Researcher: The target is a DUF3828 domain-containing protein from Leminorella. Its site combines helices, strands and an acidic loop, and the binder is a 79-residue minibinder.

Target sequence: MFKPENRSTLDGLLAPSLIEQQQKSLDKPHQSTDIDYFLKVGYWDDSWNRVDVKSETIDGDSALLTVEIGFQGVSTPIETLAVTLRQQEQRWKISDVALIGAKDPCSTENDTRPEKTVKQSPQEAAEAFYRWYMSMELAEKEAEGGEDILNYVTANFWDQLYRIQYLGDDEGNYFTKSQDVLDDWQHVKSAPINQTPEKAQVDITLGGVEYPAKRLKVTLVPYKEMWKVCKIESKETN

Starting binder: GITKEEKEKLDFHRYLLIKMKRHLPDTPEARAIVAGFGARYQEYIALLRASDDPGEKERIVAAALADIAEQQQRLIAAQ

Structure prediction before any mutation:
């Protein structure tokens, strides 16, 4: 996330002893107050990201930074963050990170028309997504890491995927709501729950042949002749 | 075999490459750059799954990250 040159931009807020204290805190097992999001997204060594502190406000043992994150050589920021720091025991710790101007995952404002358009009902779209997703996962391929997932989910949801996954309440994979991947889940069934012109919900059942089924509620929104996934919730019933 | 940490690191950096491409003009060259890396990415993952040597795995991860950085520069240059 931060680059070496961007670290020097922060030196006005960080004394040498504070930099040392922050490094020691990061070397220890993390407490619930540490921000795992930055660490998991390459905060320390991602030289491909441009990190700019656009403003800073210091009030005693508290500081607020506006931080823009972008790519080297790309002037438009990708994300803008409000970062709160607190000084505790002569150490500055990140105590809060909030996304400024978060996009609605269920808005299609940033979606683009794919090369092939498939006219589908919301039920057909949700089922097609899970058949594709499970085929990728069972083949040990990276469904989320490629552009093909954008054929099935909104661009706004995809642009926030890692934030949604790491900040969500559910353990495990966002799309399956599980830490497991079972061969049984290649068996995908669907049923409609409700539909309006602007939104649909579909019941997805994974497996249920060899093991208890995994049940999911999928929210979709229209885009052209298609429907795109923008939210997935567990419908776990044992 | 590949560790969860190794897989997450490479997946995240691949995701960042695609996110970068989406913030640039959508051109056939940009699409080819990302698609070309997509094929090599599967090879890096397969190599990590096949290796039990920590030193070899560290080199594979470094090579994949260097490849991603090169593709980012190619995307910028293609504008």
């Amino acid at each position: 996330m931060f680059k070496p040159e961007n670290r020097s931009t922060l030196d006005g807020l960080l004394a040498p002893s504070l930099i040392e204290q922050q490094q020691k805190s990061l070397d220890k097992p993390h407490q619930s107050t540490d921000i795992d999001y930055f660490l998991k997204v390459g905060y320390w060594d991602d030289s491909w990201n441009r990190v700019d502190v656009k403003s800073e406000t210091i009030d005693g043992d508290s500081a607020l930074l506006t931080v823009e994150i972008g790519f080297q050589g790309v002037s438009t920021p990708i994300e803008t963050l409000a970062v709160t720091l607190r000084q505790q025991e002569q150490r500055w710790k990140i105590s809060d990170v909030a996304l400024i101007g978060a996009k609605d995952p269920c808005s299609t404002e940033n979606d683009t028309r794919p090369e092939k358009t498939v006219k589908q009902s919301p039920q057909e779209a949700a089922e097609a997504f899970y058949r594709w997703y499970m085929s990728m996962e069972l083949a040990e391929k990276e469904a989320e890491g490629g552009e093909d997932i954008l054929n099935y989910v909104t661009a706004n949801f995809w642009d926030q995927l890692y934030r949604i996954q790491y900040l969500g309440d559910d353990e495990g994979n966002y799309f399956t709501k599980s830490q497991d991947v079972l061969d049984d889940w290649q068996h995908v069934k669907s049923a409609p729950i409700n539909q309006t012109p602007e939104k649909a919900q579909v019941d997805i059942t994974l497996g249920g042949v060899e093991y208890p089924a995994k049940r999911l509620k999928v929210t979709l929104v229209p885009y052209k002749e298609m429907w795109k996934v923008c939210k997935i919730e567990s419908k776990e019933t044992n | 075999g590949i560790t969860k940490e190794e897989k997450e690191k490479l997946d995240f950096h691949r995701y960042l490459l695609i996110k970068m491409k989406r913030h640039l003009p959508d051109t056939p060259e940009a699409r080819a750059i990302v698609a070309g890396f997509g094929a090599r990415y599967q090879e890096y993952i397969a190599l990590l799954r096949a290796s039990d040597d920590p030193g070899e795995k560290e080199r594979i991860v470094a090579a994949a990250l260097a490849d991603i950085a090169e593709q980012q520069q190619r995307l910028i240059a293609a504008q």

How do the two meet?

Modeller: These structures and binding effects are computed, and however reasonable they look, none has been measured. The binder's first helix does most of the touching. Its Y15, I18 and K19 gather around target W158, while its F12 rests on target Y162. The second helix reaches the target's acidic loop at E140 and E142.

Researcher: What does K19I do in the binder's first helix?

Modeller: It is predicted to impair binding severely. The lysine lies against target I78 and W158, forms a salt bridge with E79 and hydrogen bonds to the D159 backbone. The variant cannot be placed reliably, so its contacts are unknown, but a short, branched hydrocarbon could not supply those polar interactions. K19 stays.

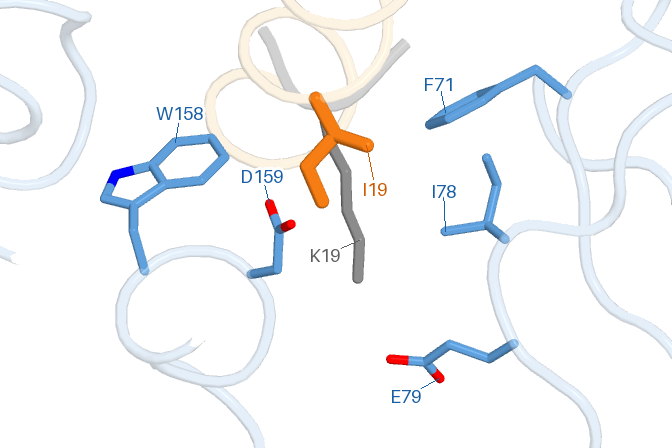
K19I is overlaid on the earlier pose, with the old side chain gray, the new one orange, and target residues including I78, E79, W158 and D159 blue. Dashes in these pictures mark polar contacts in a single prediction; the text goes by what most predictions agree on, which may be fewer bonds.

Researcher: What about L24F in a binder loop, with V34H in the second helix?

Modeller: Predicted binding is about the same, so neither is kept. Phenylalanine covers target V74 as leucine does, while histidine only grazes target E147, which valine rests against. The binder shifts, gaining hydrogen bonds to target Y162 and Y166 and losing the one to the W158 backbone, so gains and losses may cancel.

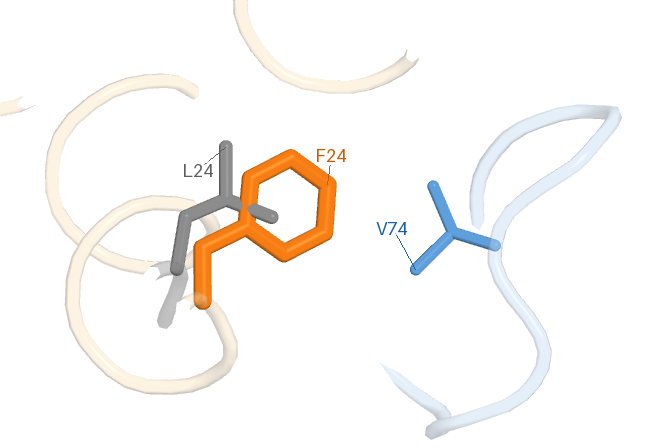
L24F is shown beside target V74.

Researcher: And Y15I in the first helix, with Q79N at the binder's end?

Modeller: That pair is predicted to impair binding and is dropped. Binder Y15 sits against target W158 and Y162 and hydrogen bonds to the backbone of W158 and D159, whereas Q79 hardly reaches target G73. No dependable pose emerges for the variant. Losing the tyrosine's ring and hydroxyl is the likelier cause, though the mutations are not separated.

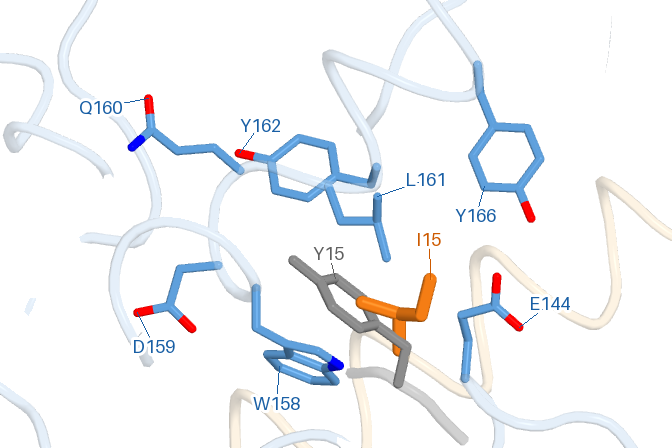
Y15I is shown among target residues including W158, D159 and Y162.

Researcher: How does K19R fare together with L24Y?

Modeller: The prediction hardly moves, and the starting design remains the best so far. Arginine keeps lysine's links to target E79, W158 and D159, which suggests that another long, positive side chain fits here. Tyrosine at 24 largely lets go of target V74, which binder I76 now touches.

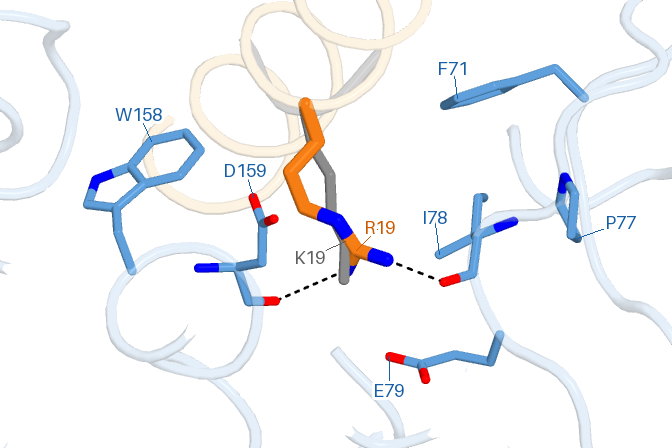
K19R is shown with target I78, E79, W158 and D159.

Researcher: What happens with R14Y in the first helix and I45M in the second?

Modeller: Together they are predicted to improve binding, giving a new best design so far. R14 touches target G145 and hydrogen bonds to its backbone; tyrosine gives up that bond but lies across both G145 and G146. Glycines leave the backbone exposed, which may suit a flat ring. Methionine reaches target E142, where I45 has no lasting contact. Either mutation could be responsible.

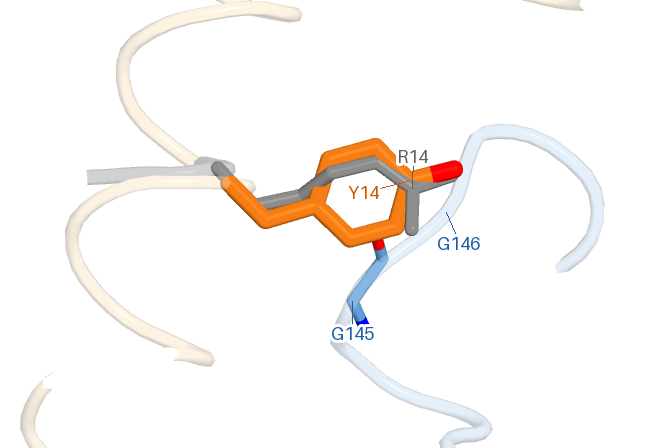
R14Y is shown beside target G145 and G146.

Researcher: On that design, what do F12I in the first helix and M45W do?

Modeller: They are predicted to impair binding, so F12 and M45 stay. Isoleucine still touches target Y43 and Y162, and tryptophan still touches E142, so the partners alone explain little. Elsewhere, some contacts appear, but binder K19 loses its salt bridge to target D159. Isoleucine may fit the tyrosines less well than a ring does, or tryptophan may be too bulky.

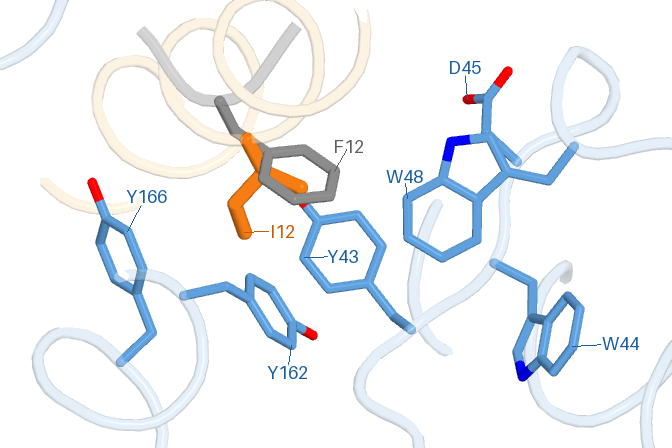
F12I is shown among target residues including Y43, W48 and Y162.

Researcher: And F12L, paired with R49E in the second helix?

Modeller: This variant is predicted to impair binding too, and is set aside. Leucine keeps target Y162 but loses Y43. Binder R49 touches target E140, bonds to its backbone and pairs with E142, while glutamate holds none of these. An acid plausibly suits that acidic loop poorly, but the missing ring at 12 could also matter.

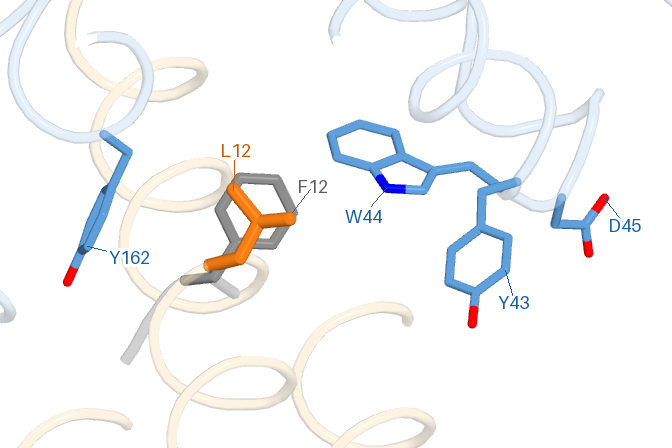
F12L is shown with target Y43, W44, D45 and Y162.

Researcher: What if F12Y comes with K19R?

Modeller: Binding is predicted to stay much as it is, and neither is adopted. Tyrosine keeps phenylalanine's contacts with target Y43 and Y162. Arginine retains target W158 and the salt bridge to D159, though not Y43 or I78. Preserving the ring and the charge seems sufficient here.

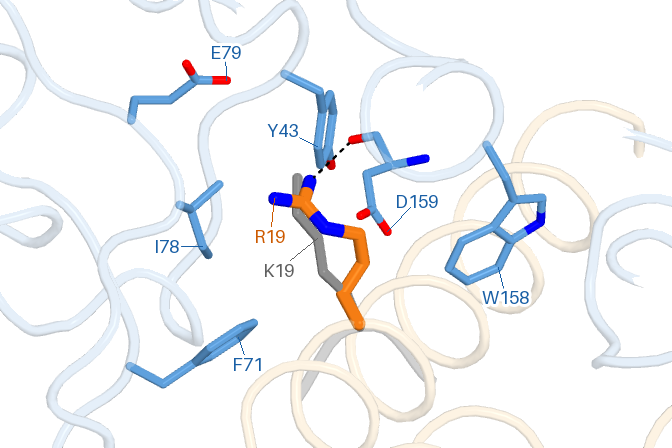
K19R is shown among target residues including Y43, I78, W158 and D159.

Researcher: How about K7R in the first helix and Q42E in the second?

Modeller: No clear change is predicted, so neither carries forward. Arginine keeps lysine's salt bridge to target E142 and adds another to E137, while position 42 only brushes target K141 with either side chain. Salt bridges at a surface often bring little, because water competes for the charges.

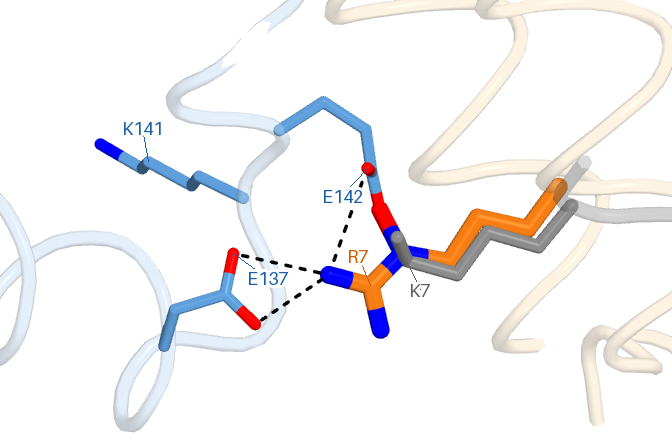
K7R is shown with target E137, K141 and E142.

Researcher: What comes of F12Y with M20L, both in the first helix?

Modeller: Predicted binding is level with the best design so far, which stands. The ring at 12 keeps target Y162 and trades Y43 for V41, and leucine takes over methionine's contact with target F71. As the pose moves, binder Q42 gains a bond to the target's E142 backbone and binder K19 loses its salt bridge, possibly an even exchange.

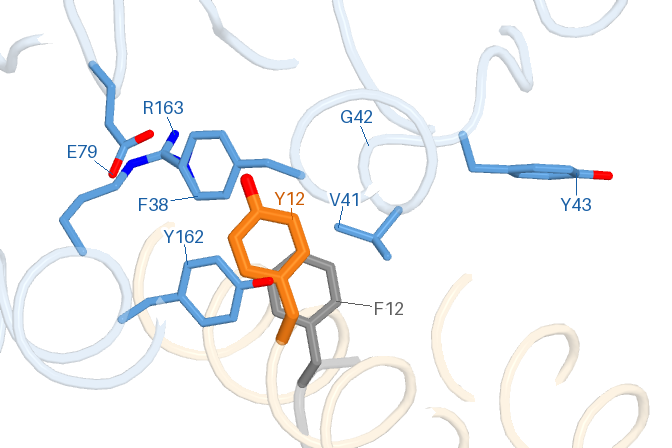
F12Y is shown among target residues including V41, Y43 and Y162.

Researcher: What does Q42E do alone?

Modeller: It leaves predicted binding essentially unchanged and is not kept. Glutamine skims target K141 and E142, and glutamate skims only K141. Although the opposite charges are near each other, no salt bridge forms.

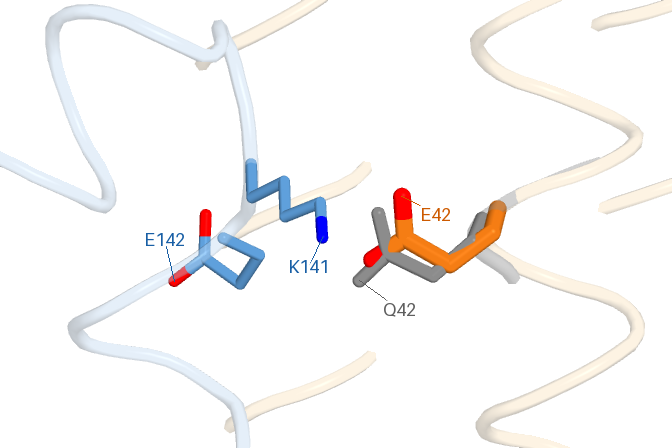
Q42E is shown beside target K141 and E142.

Researcher: And G36A, in the second helix?

Modeller: The predicted effect is neutral, so G36 stays. Neither residue makes a consistent contact with the target. Alanine generally favors a helix more than glycine does, but no benefit shows here.

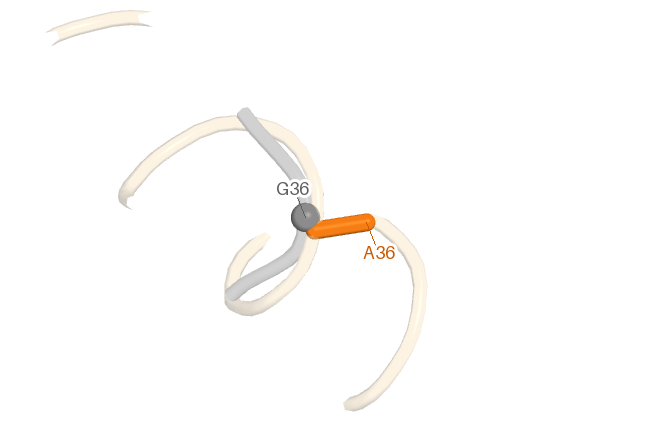
G36A is shown with no target residue near enough to draw.

Researcher: What about R22M and H23D, at the end of the first helix?

Modeller: The pair is predicted to improve binding, and both join the best design so far. Methionine keeps arginine's contact with target W158 but drops L150; aspartate keeps histidine's contact with target T76 but drops I78. Those losses do not explain a gain, which may come from rearrangement nearby. Binder Y15 exchanges its bonds to the target backbone for close contact and a new hydrogen bond with D159, and binder F12 moves from target Y162 to W48. Neither mutation can be credited alone.

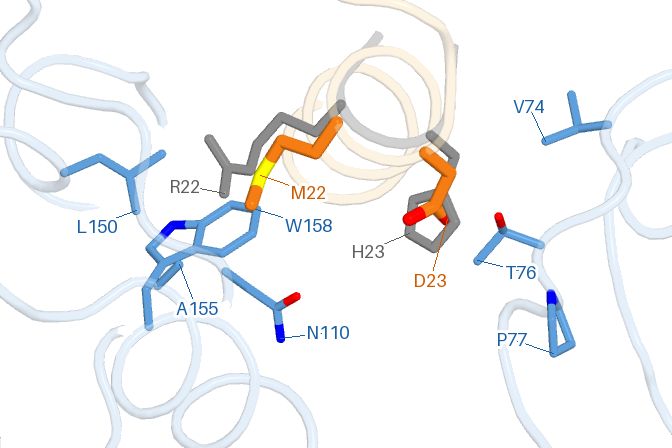
R22M and H23D are shown with target residues including T76, L150 and W158.

Researcher: How does F12Y fare by itself on this design?

Modeller: Here it is predicted to impair binding, so F12 remains. Both rings touch target Y43 and W48, but binder H13 loses its hydrogen bond to target D45. The earlier variants containing F12Y were neutral. The hydroxyl may be harder to accommodate in the ring's new surroundings, or the accompanying mutations may have masked a cost.

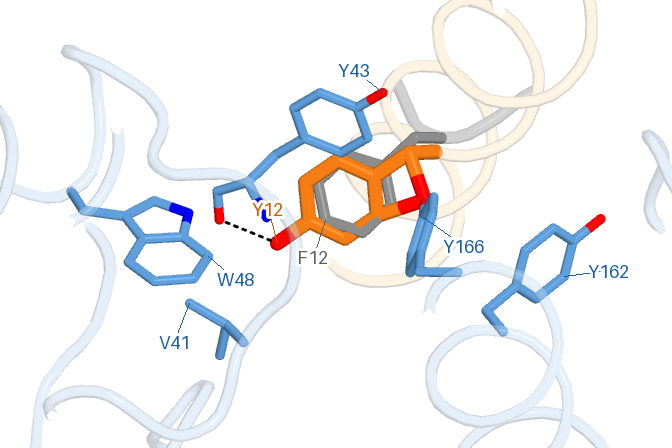
F12Y is shown among target residues including Y43, W48 and Y162.

Researcher: What does R31K do in the second helix?

Modeller: It makes no appreciable difference to predicted binding, and R31 is retained. Lysine forms a salt bridge with target E115, which arginine scarcely reaches. As with K7R, an added charge pair need not bring a gain.

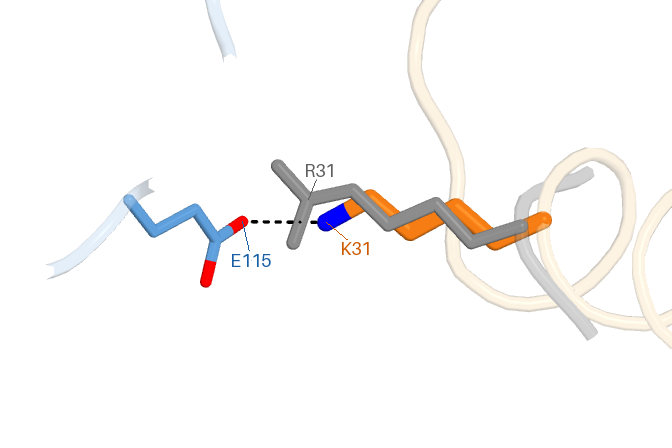
R31K is shown beside target E115.

Researcher: And E5M in the first helix, with Y41N in the second?

Modeller: That combination is predicted to impair binding greatly and is discarded. Binder E5 only grazes target P29, whereas Y41 lies against target E142 and G145. The variant has no trustworthy placement to compare. A small, polar asparagine probably cannot cover the loop as the ring does, though a contribution from E5M cannot be excluded.

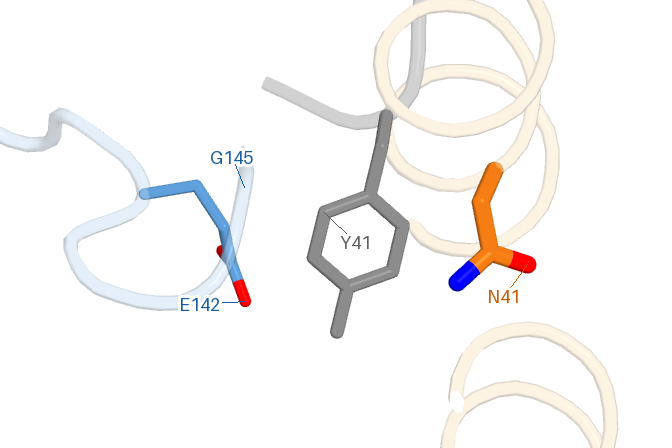
Y41N is shown with target E142 and G145.

Researcher: What happens with E8V, in the first helix?

Modeller: It is predicted to improve binding and is kept. Glutamate touches target Y166, while valine sits against both Q165 and Y166. The binder also repositions: its F12 leaves target Y43 and W48 for I78 and Y162, its K9 meets target F71, and its D11 moves away from the like charge of target E142. This mutation acts alone, but the benefit could come from the local nonpolar fit, the new pose or both.

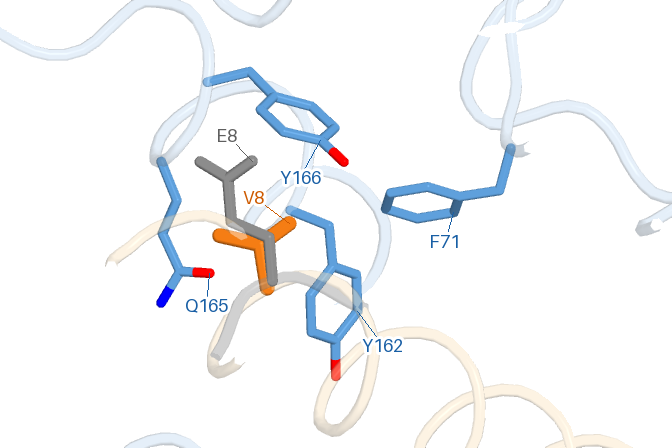
E8V is shown with the old binder overlaid on the new pose, beside target F71, Y162, Q165 and Y166.

Researcher: Which design is best overall?

Modeller: The one carrying E8V, R14Y, R22M, H23D and I45M. Together these are predicted to improve binding greatly over the start, and the interface is modelled with confidence.

Final binder: GITKEEKVKLDFHYYLLIKMKMDLPDTPEARAIVAGFGARYQEYMALLRASDDPGEKERIVAAALADIAEQQQRLIAAQ

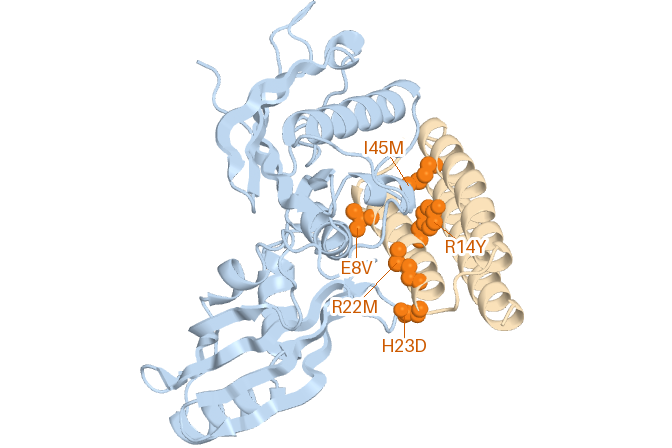
The final complex is shown with the target pale blue, the binder pale orange and the side chains that differ from the start as orange spheres.

Researcher: So what does this target want from a binder?

Modeller: The predictions favor a first helix that surrounds target W158 with binder Y15, I18, K19 and M22. Position 15 appears to need a ring that can also hydrogen bond, and 19 a long positive side chain, lysine or arginine, near target D159. They also favor valine at 8 against target Q165 and Y166, and phenylalanine at 12.

Along the target's loop from E140 to G146, the favored arrangement has binder Y14 and Y41 over the glycines, M45 against E142, and positive K7 and R49 beside the acids. Y14 with M45, and M22 with D23, are supported only as pairs.

The predictions argue against isoleucine at 19 and, in the later setting, tyrosine at 12. Paired mutations also caution against removing the rings at 12, 15 or 41, or reversing the charge at 49. Extra salt bridges from positions 7 and 31 bring no expected gain in binding.